Biochemist: An arginine on a loop of colicin E3 is ringed by light-chain side chains in the starting model of this antibody Fv. We number sequentially along each chain, with HC for heavy and LC for light.

The target is: MTYIPPPATLAAFPRAVPAKRKTRVSGGGLLKRWKDDEFIYEWDTLHGKVEKYSKKGKHLGEFDPDTGKQTKQADSSRSIEP

The starting design is: VH: QVQLVQSGAEVKKPGSSVKVSCKASGGTFSDYIISWVRQAPGQGLEWMGWIFPGDSDTNYAQKFQGRVIITADESSNTAYMELNSLKSEDTAVYYCAKHPYDDDDDDTSSTHRALEIWGQGTMVTVSS VL: DIVLTQTPLSLPVSLGDQASISCRSSQSSLNELLRKDLHWYLQKPGQSPKLLIYKISNRESGVPDRFSGSGSGTDFTLKISRVEAEDLGVYFCSQMVGAGFHTFGAGTKLELK

Structure prediction before any mutation:
């Protein structure tokens, strides 16, 4: 299991719509991104989950895109460009 | 000051297809979300689908799934809506419209999903 | 299947009147955050729709302050404090129903008596 492609939409996060990608991956390219009015979401191609960030780019955890269940805790060392 | 300019009116026969263009000027086209909305004569507005040109992601209203194809060409800043298997009920004005630019500011107005800029509309008449 | 019900469908007025247009969302279909993505458009005769109010009560740039939006839950209202000739046309409410999908009310025609 080396690559899980992103969905077009996030069922558990119905206000999220596609947004300009900014986060680089090793090997090139940029991660799929969505935003709503509160959060930024980026695709985790390894686990098929969504990483959730504050509007300031601080990591808030990993979540299942279909159920919204949190699958990993927030990691204060992780941030993205908002 | 974004502008959306659509292709001209078309007359089509039942069973054929139509492809309407929507050329954008201003802003960064790959960052737009472009929706297509139609309006039958004397009727209300009906949302059809959207495209995010940056990723070519699309989403279609259930009613149009299988008949509508929305595409974009970044080199020409143009979105397209193709509707297949036309029926007389498809006679309408077809609009493209832009959602807010979704980049880098904390302004709550930048996160709303209203259709802020509309094209002039393209009349498609389906008659035998 | 979210339905927006606008009332009245036709609203005859005299210039200078106050006008009030209602939009009611079907009660069971949206979470609270999606309900707040309720917007108002004006379509003047022969023109494309134009955004007036976004997210219940925020006026789009260039929209006069005689337009105001309000509401909560499933009931929303657009008010025009003093109708002017350029305000005549059809008003639509719309609501986001997830993932960039929108639904529209049937419209309210604001017209002279």
């Amino acid at each position: 299991m080396t690559y899980i492609p992103p969905p077009a939409t996030l069922a558990a996060f119905p206000r999220a719509v596609p947004a300009k990608r900014k986060t680089r991956v090793s090997g090139g390219g940029l991660l799929k991104r969505w935003k709503d009015d509160e959060f930024i979401y980026e695709w985790d191609t390894l686990h098929g989950k969504v990483e959730k960030y504050s509007k300031k780019g601080k990591h808030l955890g990993e979540f299942d895109p279909d159920t919204g269940k949190q699958t990993k805790q927030a990691d204060s060392s992780r941030s993205i460009e908002p | 000051q974004v502008q959306l300019v659509q292709s001209g009116a078309e007359v089509k026969k039942p069973g054929s297809s139509v492809k309407v263009s929507c050329k954008a000027s201003g802003g960064t086209f790959s960052d737009y979300i472009i929706s297509w909305v139609r309006q039958a004569p004397g009727q209300g507005l009906e949302w059809m689908g959207w495209i995010f040109p940056g990723d070519s992601d699309t989403n279609y209203a259930q009613k149009f799934q299988g008949r509508v194809i929305i595409t974009a060409d970044e080199s020409s800043n143009t979105a397209y809506m193709e509707l297949n298997s036309l029926k007389s009920e498809d006679t309408a004005v077809y609009y493209c419209a832009k959602h807010p630019y979704d980049d880098d500011d904390d302004d709550t107005s930048s996160t709303h999903r209203a259709l802020e800029i509309w094209g002039q509309g393209t009349m498609v008449t389906v008659s035998s | 299947d979210i339905v927006l019900t606008q009332t009245p469908l036709s609203l005859p007025v005299s210039l200078g009147d106050q006008a009030s247009i209602s939009c009611r969302s079907s009660q069971s279909s949206l979470n609270e955050l999606l309900r707040k993505d309720l917007h108002w458009y004006l379509q003047k005769p022969g023109q494309s729709p134009k955004l007036l109010i976004y997210k219940i009560s925020n006026r789009e740039s260039g929209v006069p302050d005689r337009f105001s939006g309000s509401g909560s839950g499933t009931d929303f209202t657009l008010k025009i404090s003093r109708v002017e000739a350029e305000d005549l046309g059809v008003y639509f409410c719309s609501q986001m129903v997830g993932a960039g999908f929108h639904t529209f009310g049937a419209g309210t025609k604001l017209e002279l008596k």

Structural biologist: That is the target's Arg15, in a largely basic site. None of these binders has been made or assayed, so structures and outcomes alike are computed.

Biochemist: What happens with LC p.Leu33Met/p.Gly100Arg?

Structural biologist: It comes out behind in the prediction. LC Leu33 lies against target Arg15, and LC Gly100 grazes target Val17. The candidate has no reliable placement, so I can only infer that added positive charge may suit this surface poorly.

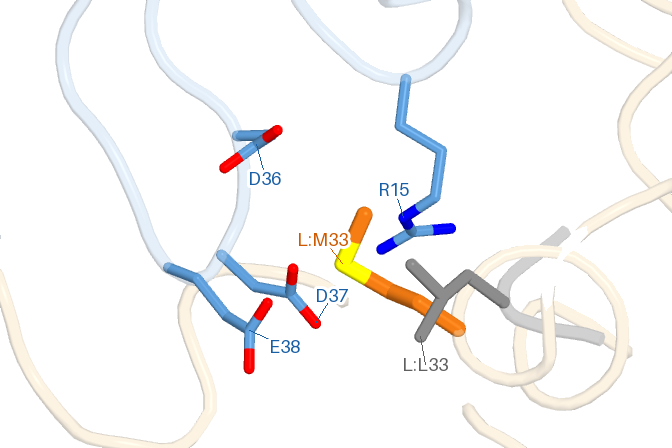
LC p.Leu33Met is shown with the old side chain gray, the new one orange, and target Arg15, Asp36, Asp37 and Glu38 blue. Throughout, dashed lines are the polar contacts of just the one model drawn; a bond that most other predictions lack is treated as absent in the text.

Biochemist: And HC p.Phe52Gly/p.Asp103Ser?

Structural biologist: Predicted affinity is about level, so we keep the starting design. Removing the ring gives up most contact with target Pro18 and Ala19, and HC Asp55 loses its salt bridge to target Lys32. Gains may compensate: HC Ser103 makes a backbone hydrogen bond with target Lys35, and HC Asp31 pairs with target Lys20.

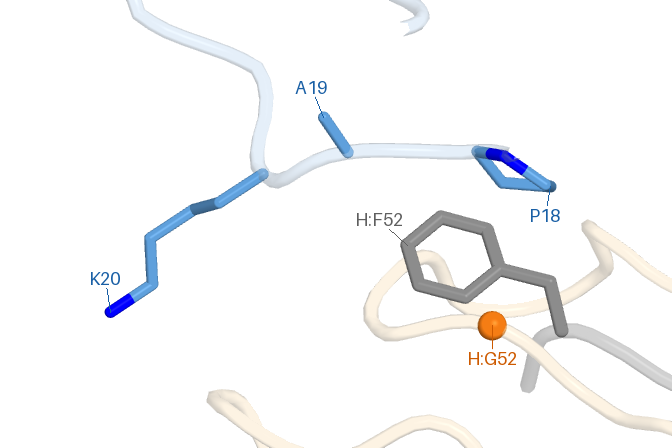
HC p.Phe52Gly is shown beside target Pro18, Ala19 and Lys20.

Biochemist: How about HC p.Ile33Gly/p.Asp55Glu with LC p.Leu33Ile?

Structural biologist: Predicted affinity is lower, and the binding geometry is uncertain. Glycine removes the side chain covering target Val17, glutamate lengthens the acid that pairs with target Arg21 and Lys32, and isoleucine changes the shape beside target Arg15. Any of them could be responsible.

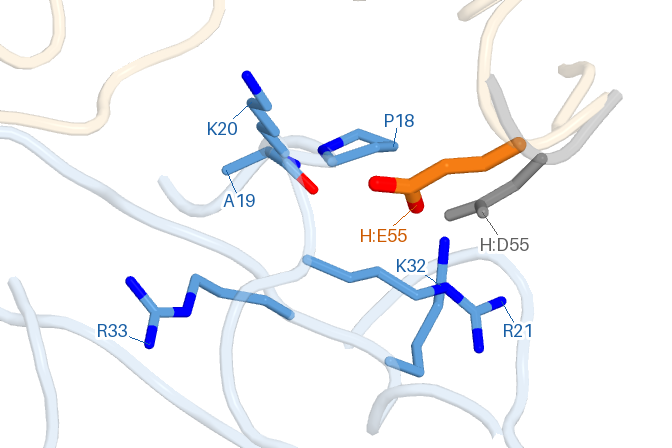
HC p.Asp55Glu, laid onto the earlier design's pose, is shown with target Pro18 through Arg21, Lys32 and Arg33.

Biochemist: What of HC p.Phe52Tyr with LC p.Asp37Gln?

Structural biologist: This falls behind in the prediction, with no dependable model of the complex. Tyrosine keeps the ring facing target Pro18 and Ala19, but neutral glutamine cannot preserve LC Asp37's salt bridge to target Arg15. That loss may matter, though neither replacement is isolated.

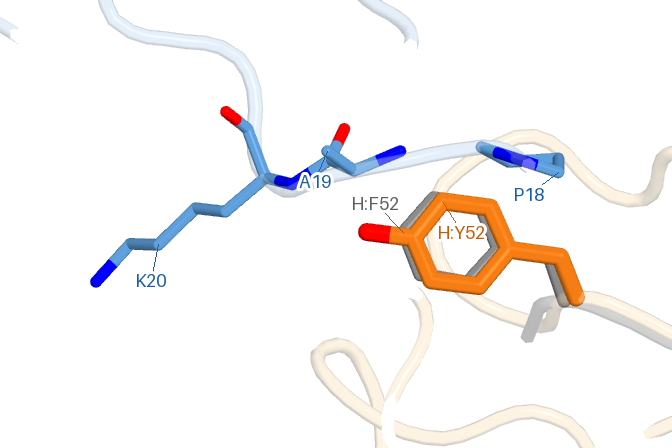
HC p.Phe52Tyr, overlaid on the earlier pose, is shown near target Pro18, Ala19 and Lys20.

Biochemist: What does HC p.Asp55Asn with LC p.Leu33Arg do?

Structural biologist: Predicted affinity is far lower. Asparagine removes the charge paired with target Arg21 and Lys32, while arginine brings a like charge toward target Arg15. Both look electrostatically unfavorable, but that is inference, because the candidate cannot be positioned reliably.

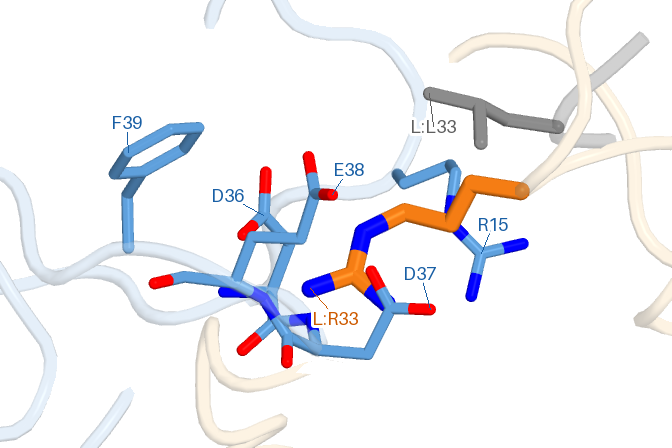
LC p.Leu33Arg, overlaid on the earlier pose, is shown with target Arg15 and Asp36 through Phe39.

Biochemist: And HC p.Asn59Glu with LC p.Asn31Phe/p.Ala99Tyr?

Structural biologist: It lands far behind in the prediction. HC Asn59 only brushes target Thr9, and LC Asn31 target Pro14. LC Ala99 rests on Thr9 and shares a backbone hydrogen bond with Pro14. Large rings might crowd this spot, though no trustworthy complex emerges to show it.

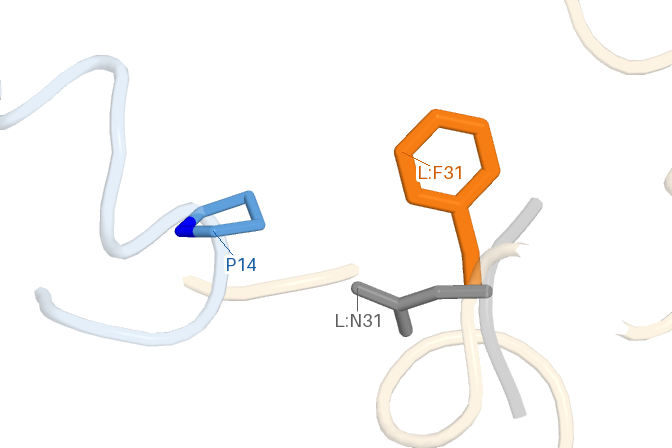
LC p.Asn31Phe, overlaid on the earlier pose, is shown beside target Pro14.

Biochemist: How does HC p.Asp57Gly/p.Asn59Asp with LC p.Lys55Arg fare?

Structural biologist: Its predicted affinity is lower, and its placement unresolved. Glycine strips away a side chain that touches target Ala8 and pairs with target Lys32, while HC Asp59 adds charge near target Thr9. LC Lys55 lies by target Arg15 and Asp37, and arginine keeps its positive charge. I cannot separate the effects.

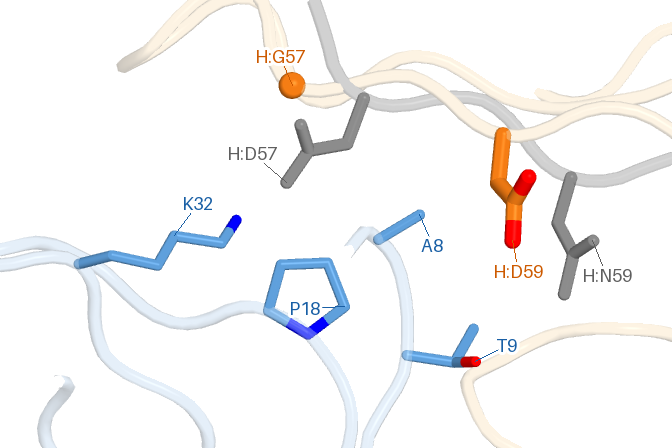
HC p.Asp57Gly/p.Asn59Asp is shown with target Ala8, Thr9, Pro18 and Lys32.

Biochemist: What about HC p.Asp102Ala/p.Arg113Leu?

Structural biologist: It comes out ahead in the prediction and becomes the current lead. HC Leu113 keeps arginine's contact with target Val17 but forfeits its hydrogen bond to the target's Lys35 backbone. HC Ala102 skims Lys35, as aspartate did. An uncharged, greasy neighbor plausibly suits valine better, although either replacement could contribute.

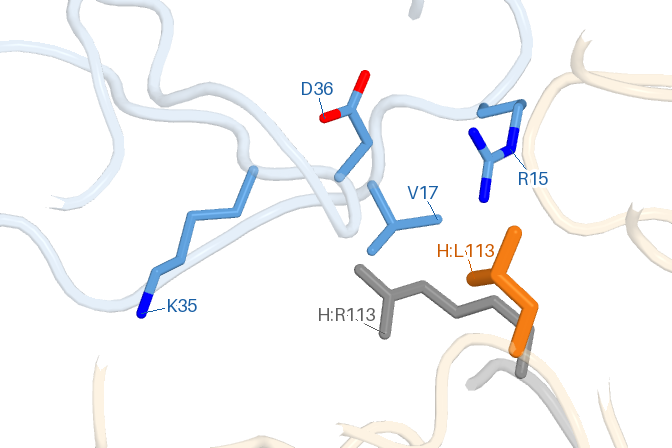
HC p.Arg113Leu is shown among target Arg15, Val17, Lys35 and Asp36.

Biochemist: From there, what does HC p.Phe52Trp with LC p.Gly98Asp give?

Structural biologist: Much lower predicted affinity, without a credible arrangement. Tryptophan may be too bulky against target Pro18 and Ala19. Alternatively, LC Gly98, at the fringe of target Pro14, may allow a loop shape that aspartate disfavors.

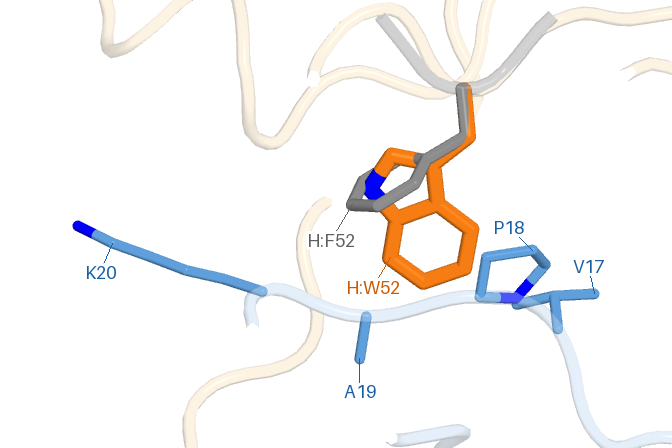
HC p.Phe52Trp, overlaid on the earlier pose, is shown with target Val17 through Lys20.

Biochemist: And LC p.Leu34Phe/p.Ala99Tyr?

Structural biologist: This trails the current lead by a wide margin in the prediction, and its geometry is unclear. Both replacements enlarge side chains next to target Pro14. Tyrosine at LC 99 again accompanies a large drop, which suggests limited room, although it never appears alone.

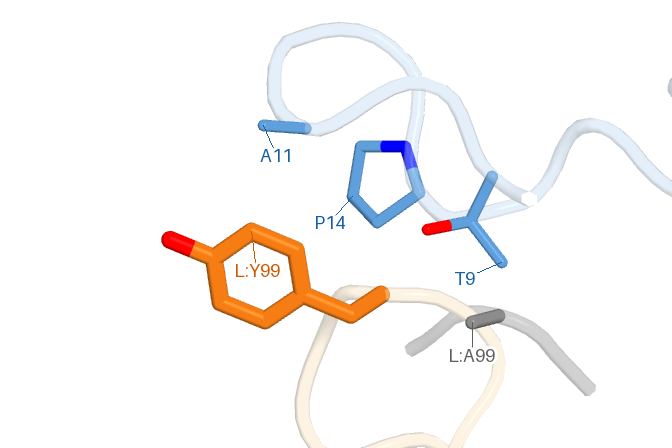
LC p.Ala99Tyr is shown with target Thr9, Ala11 and Pro14.

Biochemist: How about HC p.Phe52Tyr/p.Thr111Phe with LC p.Asp37Tyr?

Structural biologist: Predicted affinity is higher, making this the current lead. HC Tyr52 still covers target Pro18 and Ala19. HC Thr111 has no consistent contact in the previous lead, whereas phenylalanine reaches target Val17, Asp36 and Asp37. LC Tyr37 trades the salt bridge for packing against target Arg15 and a hydrogen bond to target Asp37, which LC Lys36 now also pairs with.

The added aromatic surface may explain the gain. Given the earlier glutamine candidate, LC 37 seems able to spare its charge when other contacts compensate.

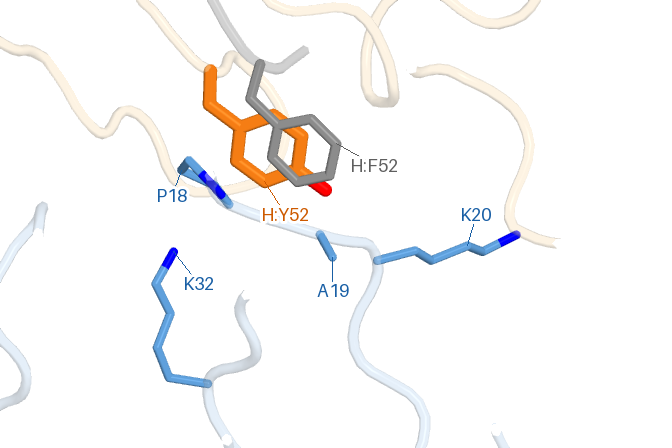
HC p.Phe52Tyr is shown with target Pro18, Ala19, Lys20 and Lys32.

Biochemist: What comes of HC p.Asp57Arg/p.Asp107Tyr with LC p.Gly98Arg?

Structural biologist: The prediction is essentially a tie, so the current lead stays. HC Arg57 touches target Pro18 and hydrogen-bonds to the backbone of target Ala19 and Arg33, but swaps a salt bridge with target Lys32 for a nearby like charge. HC Tyr107 gains contact with target Asp37, while LC Arg98 merely grazes target Pro14. Gains and costs may cancel.

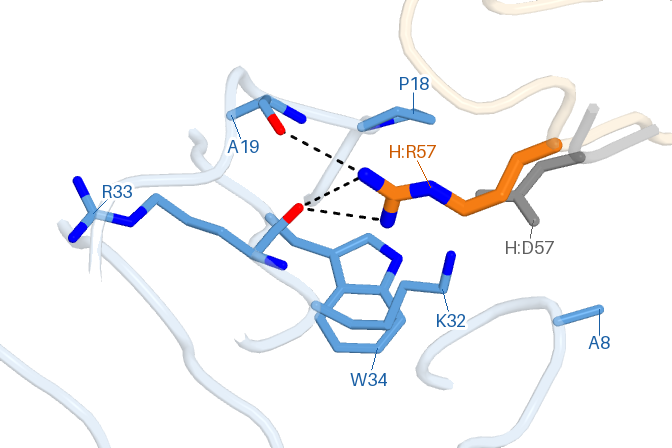
HC p.Asp57Arg is shown with target Ala8, Pro18, Ala19, Lys32, Arg33 and Trp34.

Biochemist: And HC p.Asp57Thr with LC p.Leu33Glu?

Structural biologist: That pulls ahead in the prediction and is carried forward. HC Thr57 holds target Lys32 by a hydrogen bond instead of a salt bridge, and nestles against target Ala8 and Pro18. Where leucine simply leaned on target Arg15, LC Glu33 forms a salt bridge and also touches target Pro14. These apparently outweigh losing the contacts of HC Phe111 with target Val17 and LC Lys36 with target Asp37.

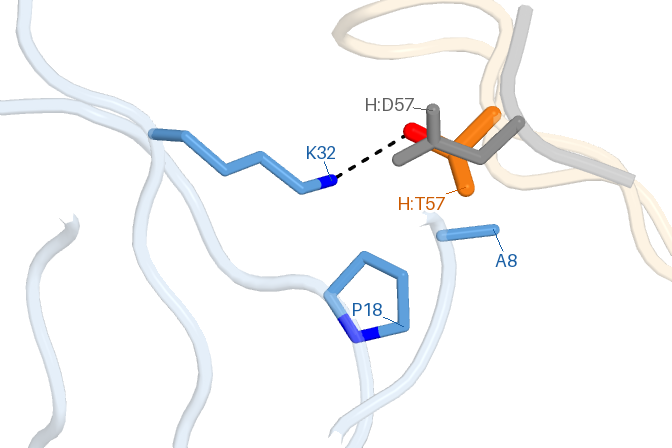
HC p.Asp57Thr is shown with target Ala8, Pro18 and Lys32.

Biochemist: What about HC p.Asp107Ser with LC p.Gly100Leu?

Structural biologist: Predicted affinity is higher, and it takes over as the current lead. LC Leu100 settles against target Val17, which glycine hardly reaches, though HC Thr57 slips off target Pro18. Neither residue at HC 107 makes a lasting contact, so covering the valine is the likelier, unproven explanation.

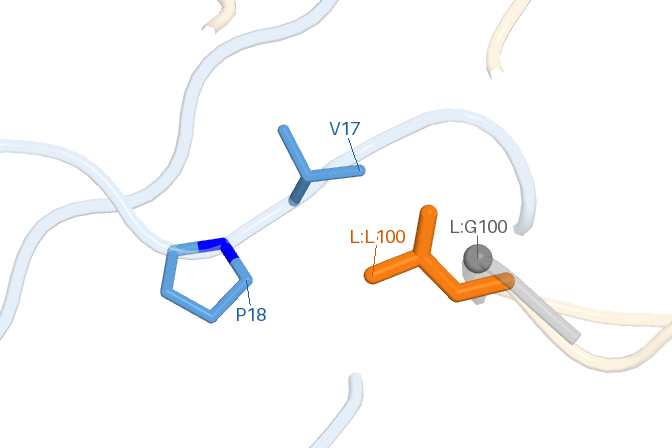
LC p.Gly100Leu is shown with target Val17 and Pro18.

Biochemist: And LC p.Asn31Asp/p.Leu34Ala?

Structural biologist: It comes out behind in the prediction. LC Asp31 gains a salt bridge to target Arg15, but LC Glu33 loses its own, and both that glutamate and the shortened LC 34 lose their hold on target Pro14. HC Tyr101's hydrogen bond to the target's Lys20 backbone also disappears. The new acid seems to displace the old one rather than add to it.

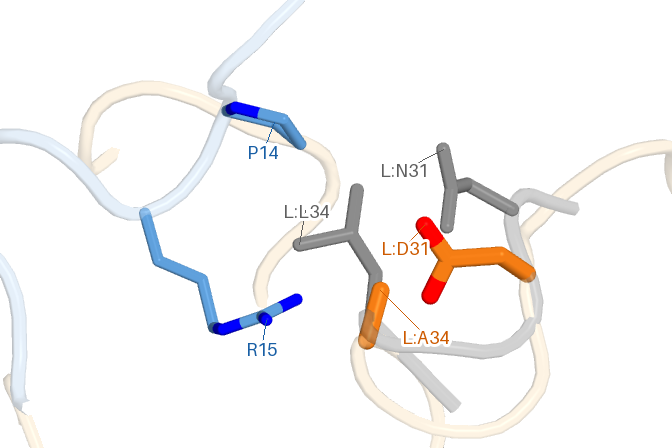
LC p.Asn31Asp/p.Leu34Ala is shown with target Pro14 and Arg15.

Biochemist: Which design is best overall?

Structural biologist: The one carrying HC p.Phe52Tyr/p.Asp57Thr/p.Asp102Ala/p.Asp107Ser/p.Thr111Phe/p.Arg113Leu and LC p.Leu33Glu/p.Asp37Tyr/p.Gly100Leu. Its predicted affinity is far higher than the start's, and its interface is modelled with confidence.

Its sequence is: VH: QVQLVQSGAEVKKPGSSVKVSCKASGGTFSDYIISWVRQAPGQGLEWMGWIYPGDSTTNYAQKFQGRVIITADESSNTAYMELNSLKSEDTAVYYCAKHPYADDDDSTSSFHLALEIWGQGTMVTVSS VL: DIVLTQTPLSLPVSLGDQASISCRSSQSSLNEELRKYLHWYLQKPGQSPKLLIYKISNRESGVPDRFSGSGSGTDFTLKISRVEAEDLGVYFCSQMVGALFHTFGAGTKLELK

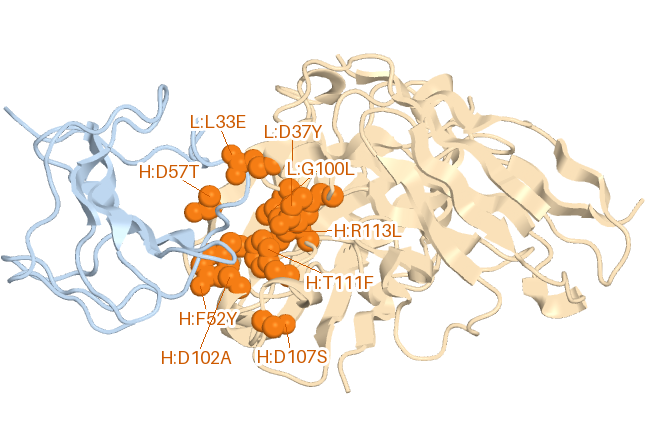
The whole final complex is shown with the target pale blue, the binder pale orange, and side chains that differ from the start as orange spheres.

Biochemist: So what does this target want from a binder?

Structural biologist: The predictions favor well-placed acids alongside nonpolar packing, though every candidate combines replacements, so individual credit is tentative. Target Arg15 takes an acid at LC 33, with LC Tyr37, LC Met96 and HC Phe111 around it. HC Asp55 pairs with target Arg21 and Lys32, the latter also meeting polar HC Thr57, and HC Asp103 pairs with target Lys35.

Target Val17 suits aliphatic side chains: HC Ile33, HC Leu113 and LC Leu100. Target Pro18 takes the rings of HC Trp50 and Tyr52, and target Pro14 takes LC Leu34.

The predictions argue against tyrosine at LC 99, tryptophan at HC 52, arginine at LC 33, altering HC Asp55 or LC Leu34, and crowding another acid toward target Arg15 from LC 31.